# Minibinder changes against an Acinetobacter surface adhesin

The target is a surface-adhesin E family protein from Acinetobacter.

Target sequence: MSNVCLITFWYSLFIHVERRMNKLLFIALLLLGTNSLAATWEKVGENNASKYYFDSDSITPVNFKGKNIIKAWEKVVVKKPNGNTYKINDEVLSLTYFDCGSRLSGTKEIVTKRNGREIEDLSVSTNYPSLNDVVPESATEATFNSVCTTYQIKTGTRS

Starting binder: MRKFKFPPEKRDLIIEQAILYIQKVVASGYSEERAVELLSEGYDFSEEEVEEILEERKRRFLRR

In silico complex, binder last:
Amino acid sequence: MSNVCLITFWYSLFIHVERRMNKLLFIALLLLGTNSLAATWEKVGENNASKYYFDSDSITPVNFKGKNIIKAWEKVVVKKPNGNTYKINDEVLSLTYFDCGSRLSGTKEIVTKRNGREIEDLSVSTNYPSLNDVVPESATEATFNSVCTTYQIKTGTRS
Amino acid sequence: MRKFKFPPEKRDLIIEQAILYIQKVVASGYSEERAVELLSEGYDFSEEEVEEILEERKRRFLRR
């Protein structure tokens, strides 16, 4: 509490300085406020064992052997430990390629974080993963549909 | 015993991809046994190929 008044006064002074700032400085402050360079985790779904997300800001078009597809980061947060592999609160990040038109996907890299620290980094040694059919009625299908729909919305219905 | 469907230079890449698939499925809350079932359906691996994938996965995890 002791510093709240000082913070408020500095905030008020900062707003007044805005009127004397050039347009480039104002634009820079807006970009910092949007934080568009950070991950934006969109929740796809959840079961008793895990929560599923994808990073909507990571959706990136790629040329996959002459075909235009996308890649994006996914995240799974573990709620119930798998005693051999994952512990509660592990974050399992996957860089996945999505062929929305053909309904194919493949994972290039998996990074596991535990207590804020990277404990595992597995990847395919080639530039691109193999793509395979999306398994119906799976977390993978739910994520696939969400990623592909989000991309279509962002690009005006083209995929 | 069946041979792998792919040439030797692709075998290591296919094993790498299969391992990532297993890890992703297990992270999503499925058992390792269920992940292997899905792997066999989704990637069209033989039983021998699945065993090799699981052995390589164990080697990578025993080092961690």

All structures and effects on binding described here are computed predictions, and none has been tested by experiment.

## The first helix and the following loop

In step 1, L20W ranked far worse than the starting design. Binder Leu20, on the first helix, had rested against target strand residues Thr107, Lys108, Glu109, Ile110, Leu122 and Ser123. With tryptophan there, the binder could not be placed reliably, suggesting that the indole was too bulky for this site.

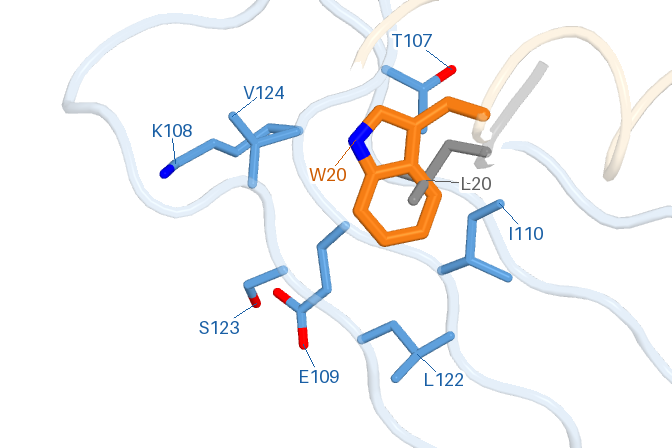
L20W near target Thr107, Ile110 and Leu122, with the old side chain in gray, the new one in orange and target residues in blue. In every panel, a dashed line is a polar contact in that particular model; the description keeps to bonds found in a majority of the models.

Step 2, L20I/Y30W, left the ranking essentially unchanged and was not kept. Binder Ile20 retained target Thr107, Ile110, Leu122 and Ser123 but lost Lys108 and Glu109. In the binder's loop, Tyr30 had only grazed the target, whereas Trp30 packed against target Ser138 and made a backbone hydrogen bond to Asn82. Both changes may have been neutral, or they may have cancelled out.

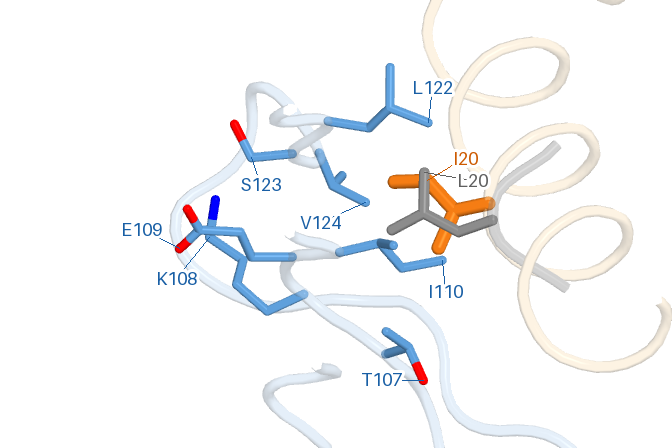
L20I beside target Thr107, Ile110, Leu122 and Ser123.

With G29L in step 3, the modelled interface deteriorated. Binder Gly29, just past the first helix, had lain at the fringe of target Ala49 and Ser50, and the variant had no dependable placement. The loop may need glycine's backbone freedom or lack room for a side chain.

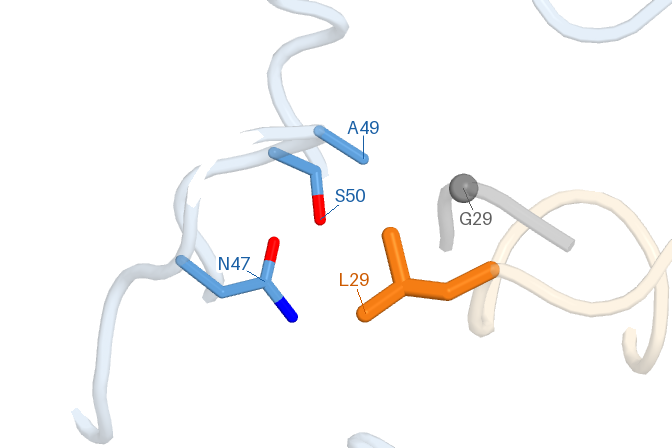
G29L near target Asn47, Ala49 and Ser50.

Step 4, Q17F/K24F, gave a much poorer predicted binder whose position on the target was uncertain. On the first helix, Gln17 had packed against target Val124 and Ser130, while Lys24 had formed a salt bridge with target Glu74 and hydrogen bonds to Thr96 and Thr107. Phenylalanine can supply neither polar interaction, though the two changes' effects could not be separated.

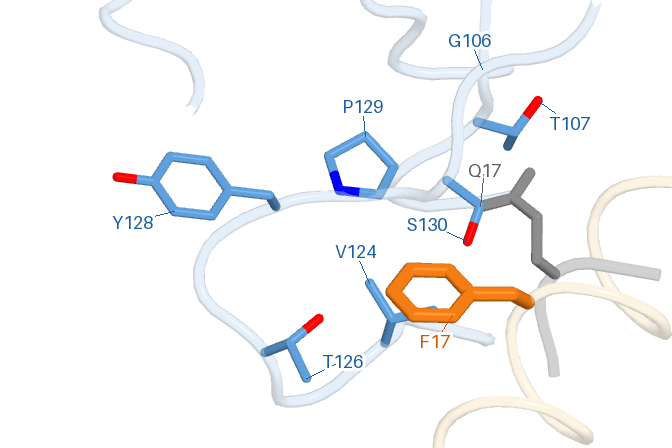
Q17F among target Thr107, Val124, Pro129 and Ser130.

V26L, in step 5, strengthened the modelled interaction and became the running best. Near the end of the first helix, binder Val26 had packed against the target loop bearing Asn82, Thr85 and Tyr86. Leu26 kept the packing with Thr85 and Tyr86 and made a backbone hydrogen bond to Asn82, perhaps because its longer reach fitted the loop better. Binder Lys24 also traded its bond to target Thr96 for packing against Thr107 and Ile110.

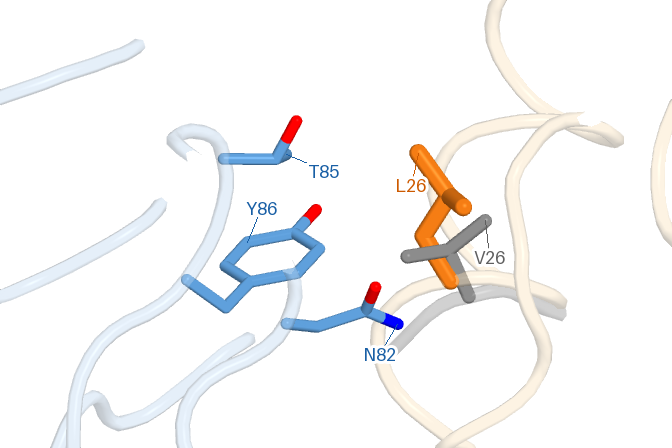
V26L beside target Asn82, Thr85 and Tyr86.

In step 6, K24N was predicted to destabilize the complex severely, and no clear binding arrangement emerged. Binder Lys24 had paired with target Glu74, hydrogen-bonded to Thr107 and packed against Thr107 and Ile110. Asparagine is polar but short and uncharged, so this site probably needs lysine's reach, its charge or both.

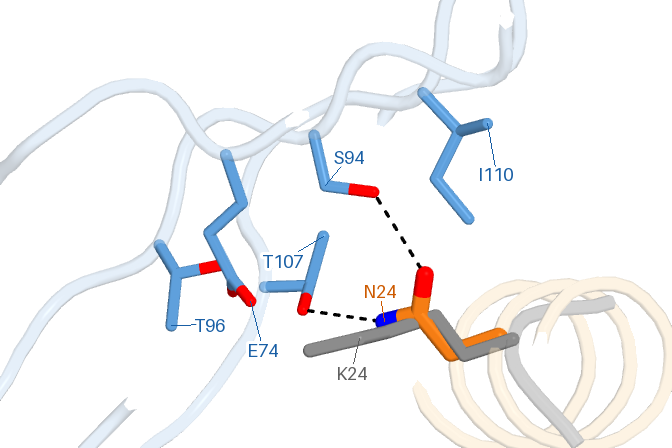
K24N near target Glu74, Thr107 and Ile110.

Step 7, L20G, ranked far below the running best. Glycine removed the side chain that had covered target Thr107 through Ile110 and Leu122, and the binder had no well-defined placement. Lost hydrophobic packing is a likely cause, and glycine may also have loosened the helix.

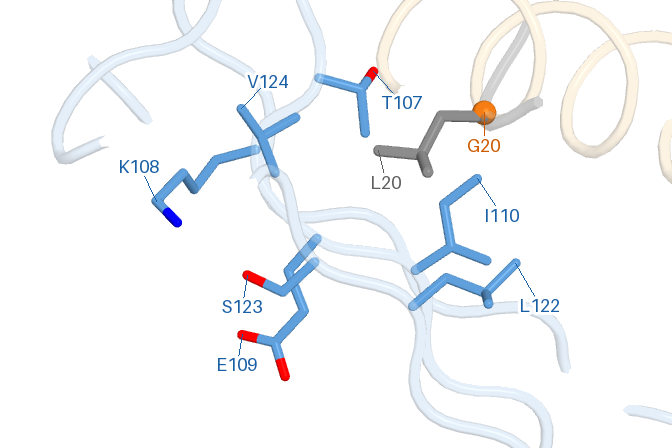
L20G facing target Thr107, Ile110 and Leu122.

With L20I/A27D in step 8, the modelled interface deteriorated sharply and could not be reliably defined. Binder Ala27 had nestled against target Val76, Tyr86 and Val92, with its backbone hydrogen-bonded to Ser50. Burying a carboxylate among those largely nonpolar side chains would be costly. Since L20I had been tolerated in step 2, aspartate was the likelier cause, although it was never tried alone.

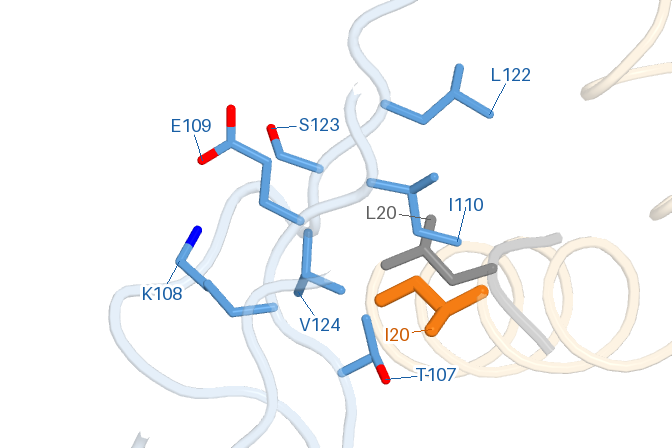
L20I near target Thr107, Ile110 and Leu122, with the variant overlaid on the earlier design's pose.

## The loop after the second helix

F45L, in step 9, ranked better and joined V26L in the running best. Neither phenylalanine nor leucine at this binder loop position made a lasting contact with the target. The contacts do not explain the gain, which might reflect the binder's own packing.

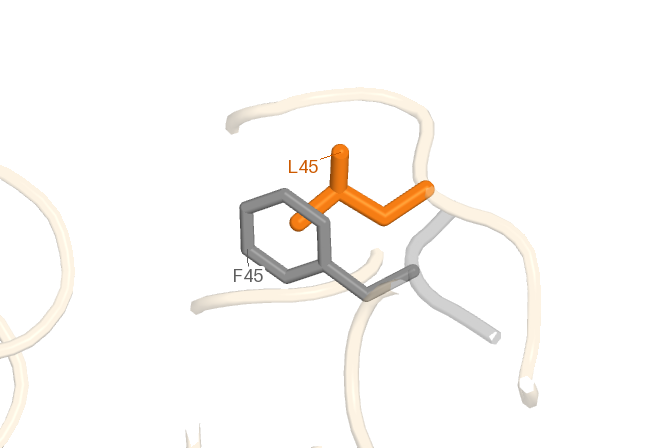
F45L, with no target residue close enough to be drawn.

## The first helix and the target's loops and strands

In step 10, L13W weakened the modelled interaction. Binder Leu13 had packed against target loop residue Thr126. Trp13 kept that contact, hydrogen-bonded to the same threonine and reached Ser130, while binder Glu16, Leu20 and Gln23 also gained packing. These additions do not account for the decline, and they show that more contact need not mean a better design.

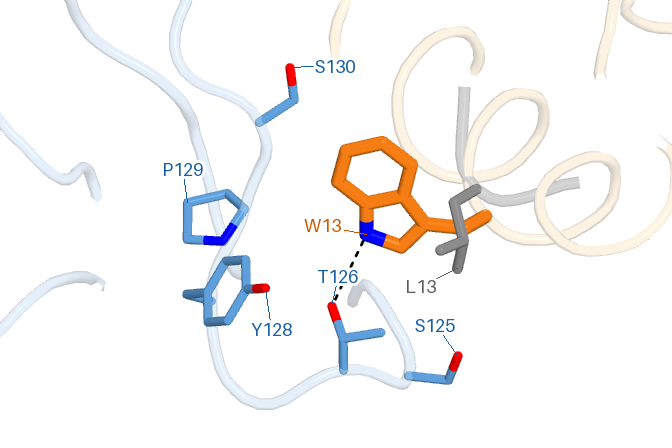
L13W beside target Thr126 and Ser130.

Step 11, Q17L, produced a much poorer predicted binder. In the running best, binder Gln17 had hydrogen-bonded to the backbone of target Thr107 and Ser130 while packing against Val124, Pro129 and Ser130. Leucine preserved the packing but lost those bonds, so the amide probably mattered by satisfying the target's backbone groups. The bond from binder Leu26 to target Asn82 also disappeared, and new contacts from binder Arg57 and Phe61 to target Thr85 did not compensate.

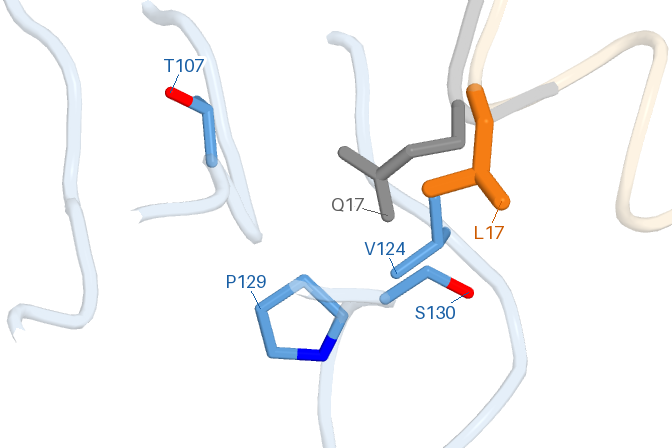
Q17L among target Thr107, Val124, Pro129 and Ser130.

L20F/Y30L, in step 12, ranked far worse and left the binder's placement unresolved. Binder Leu20 had occupied its site around target Ile110 and Leu122, and Tyr30 had made a backbone hydrogen bond to target Asn82. Crowding by an aromatic ring at position 20 would agree with step 1, but Y30L may have contributed.

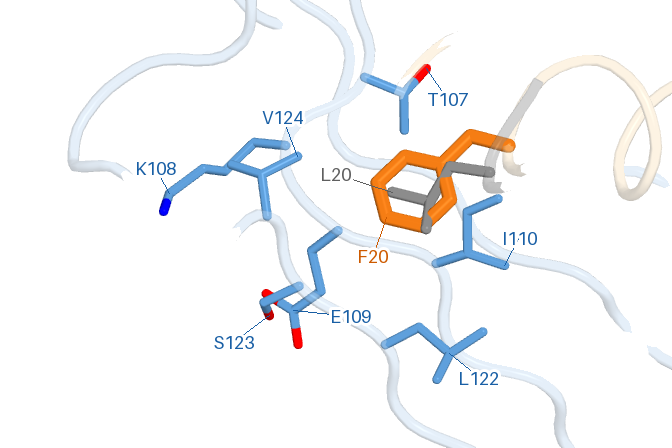
L20F near target Thr107, Ile110 and Leu122.

## The second helix

G42R, in step 13, was predicted to stabilize the complex and was carried forward. Binder Gly42 had only brushed target Asn132, whereas arginine reached the backbone of Asp133 with a hydrogen bond. That reach may explain the gain, along with arginine's greater preference for helices. Elsewhere, binder Gln23 gained a bond to target Glu120 and packing against Leu122, and Glu16 packed against target Ser125. Binder Leu26 and Ser28 lost backbone hydrogen bonds to the target.

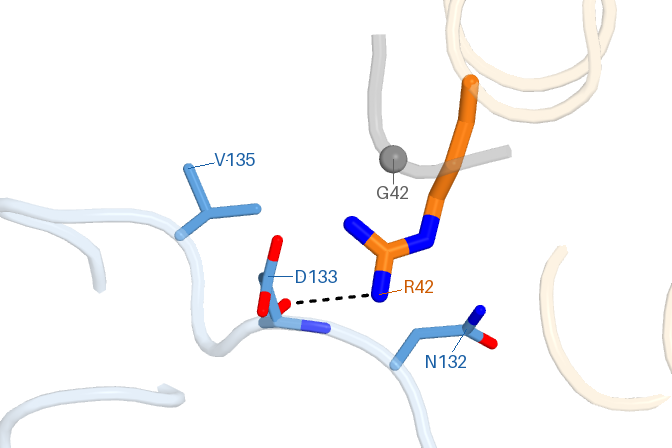
G42R near target Asn132, Asp133 and Val135.

In step 14, S40A made no appreciable difference to the ranking and was set aside. Neither serine nor alanine at this binder position engaged the target consistently, which fits the neutral result.

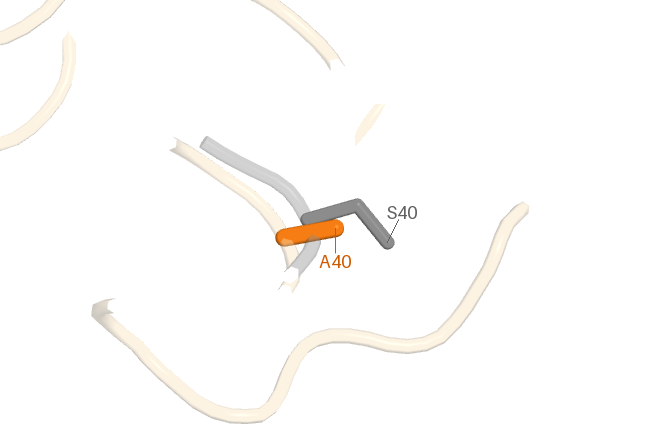
S40A, with no target residue within drawing range.

## The first helix near target Tyr86 and Leu122

With L26F in step 15, the modelled interaction became much weaker. Binder Leu26 had packed against target Thr85 and Tyr86, but phenylalanine kept only Tyr86. Hydrogen bonds from binder Gln17 to the target Ser130 backbone and from binder Glu32 to target Thr85 were also lost. Together with step 5, this suggests a size optimum, with leucine fitting better than either valine or a rigid ring.

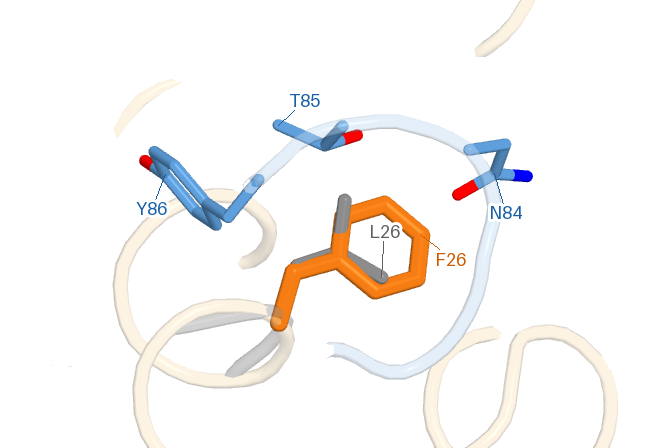
L26F beside target Asn84, Thr85 and Tyr86.

Step 16, I19R, ranked below the running best. At binder position 19, both side chains merely skimmed target Leu122. Although binder Leu20 and Lys24 gained packing, Leu26 lost target Thr85 and Tyr86, and Glu16 lost its packing against target Ser125. The effect was probably indirect, perhaps a shift in how the helix sat.

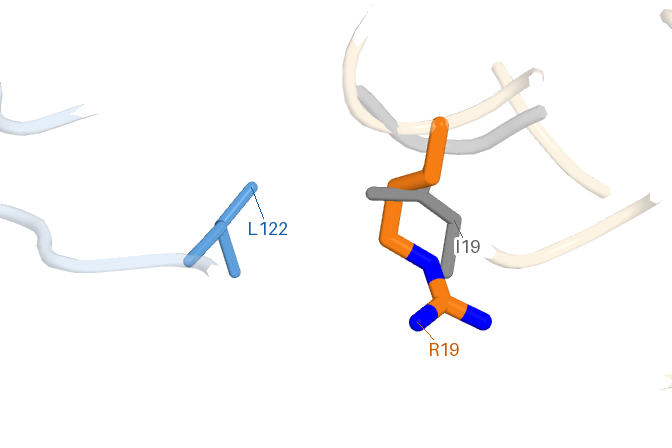
I19R near target Leu122.

## The second and third helices

In step 17, S40A/F61L improved the modelled interface, and both changes entered the running best. Position 40 remained out of steady contact. On the binder's third helix, Phe61 had packed against target Glu120, whereas Leu61 lay only at the margin of Glu120 and Leu122. Binder Gln23 also lost a backbone hydrogen bond to target Tyr86. Because S40A alone had been neutral on the same design, F61L probably supplied the gain, alone or with Ala40, but the contacts do not explain it.

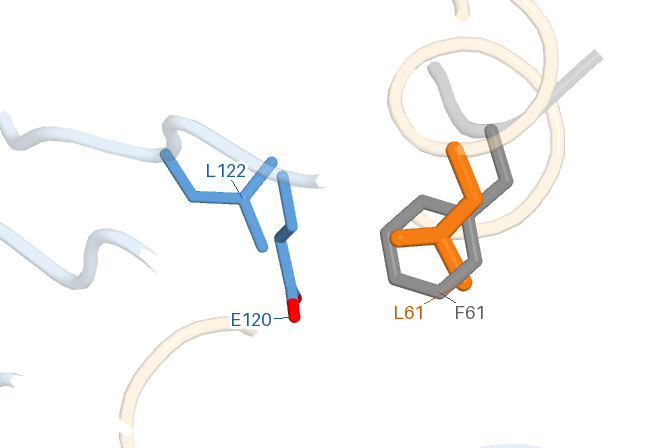
F61L near target Glu120 and Leu122.

## The first helix against the target's strands

L20G, in step 18, again gave a far poorer predicted binder with no reliable placement. Binder Leu20 had packed against target Thr107, Lys108, Ile110, Leu122 and Ser123. The changes kept since step 7 apparently could not make up for removing this side chain.

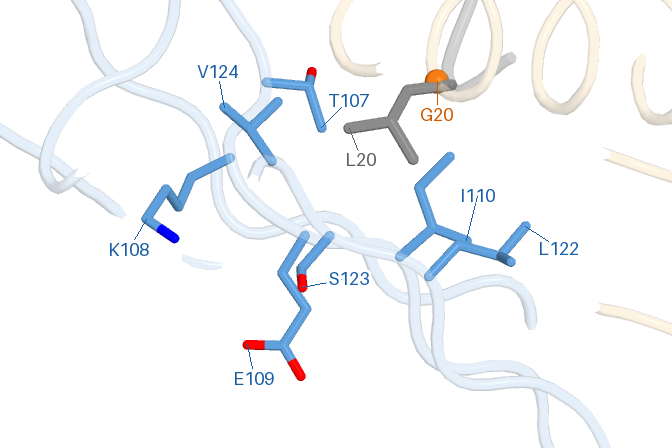
L20G near target Thr107, Ile110 and Leu122, with the variant superposed on the earlier design's pose.

## What the predictions favor

The best design overall came from step 17 and carried V26L/S40A/G42R/F45L/F61L. It ranked far better than the start, and its interface was predicted with confidence.

Final binder: MRKFKFPPEKRDLIIEQAILYIQKVLASGYSEERAVELLAERYDLSEEEVEEILEERKRRLLRR

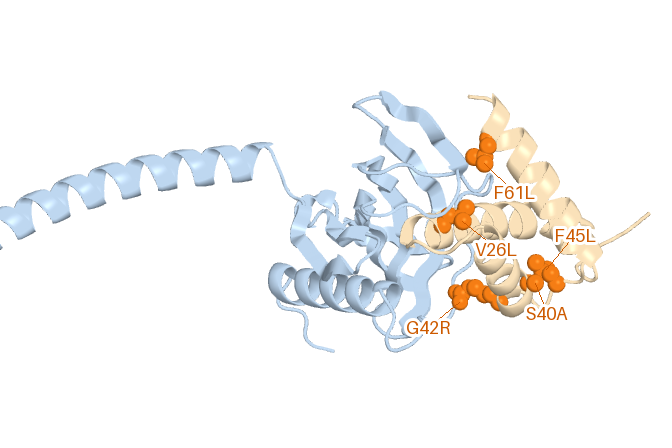
The final complex, with the target in pale blue, the binder in pale orange and side chains that differ from the start as orange spheres.

The predictions favor an interface carried by the binder's first helix. Position 20 suits a medium aliphatic side chain against target Ile110 and Leu122, and position 26 suits leucine against target Thr85 and Tyr86. Gln17 supplies an amide for the target backbone at Thr107 and Ser130, while Lys24 supplies length and positive charge for target Glu74. Binder Glu16 and Gln23, never varied, add hydrogen bonds to target Ser125 and to Tyr86 and Glu120, respectively.

Small residues appear safest at binder positions 27 and 29, and Leu13 and Ile19 outranked their replacements. Beyond this face, the models favor Arg42, Leu45 and, alongside Ala40, Leu61. None of these was a steady contact in the final model, so their benefit may be indirect.

The predictions argue against large aromatics at binder positions 13, 20 and 26, glycine at 20, a nonpolar side chain at 17, a short uncharged one at 24 and, less certainly, an acidic one at 27.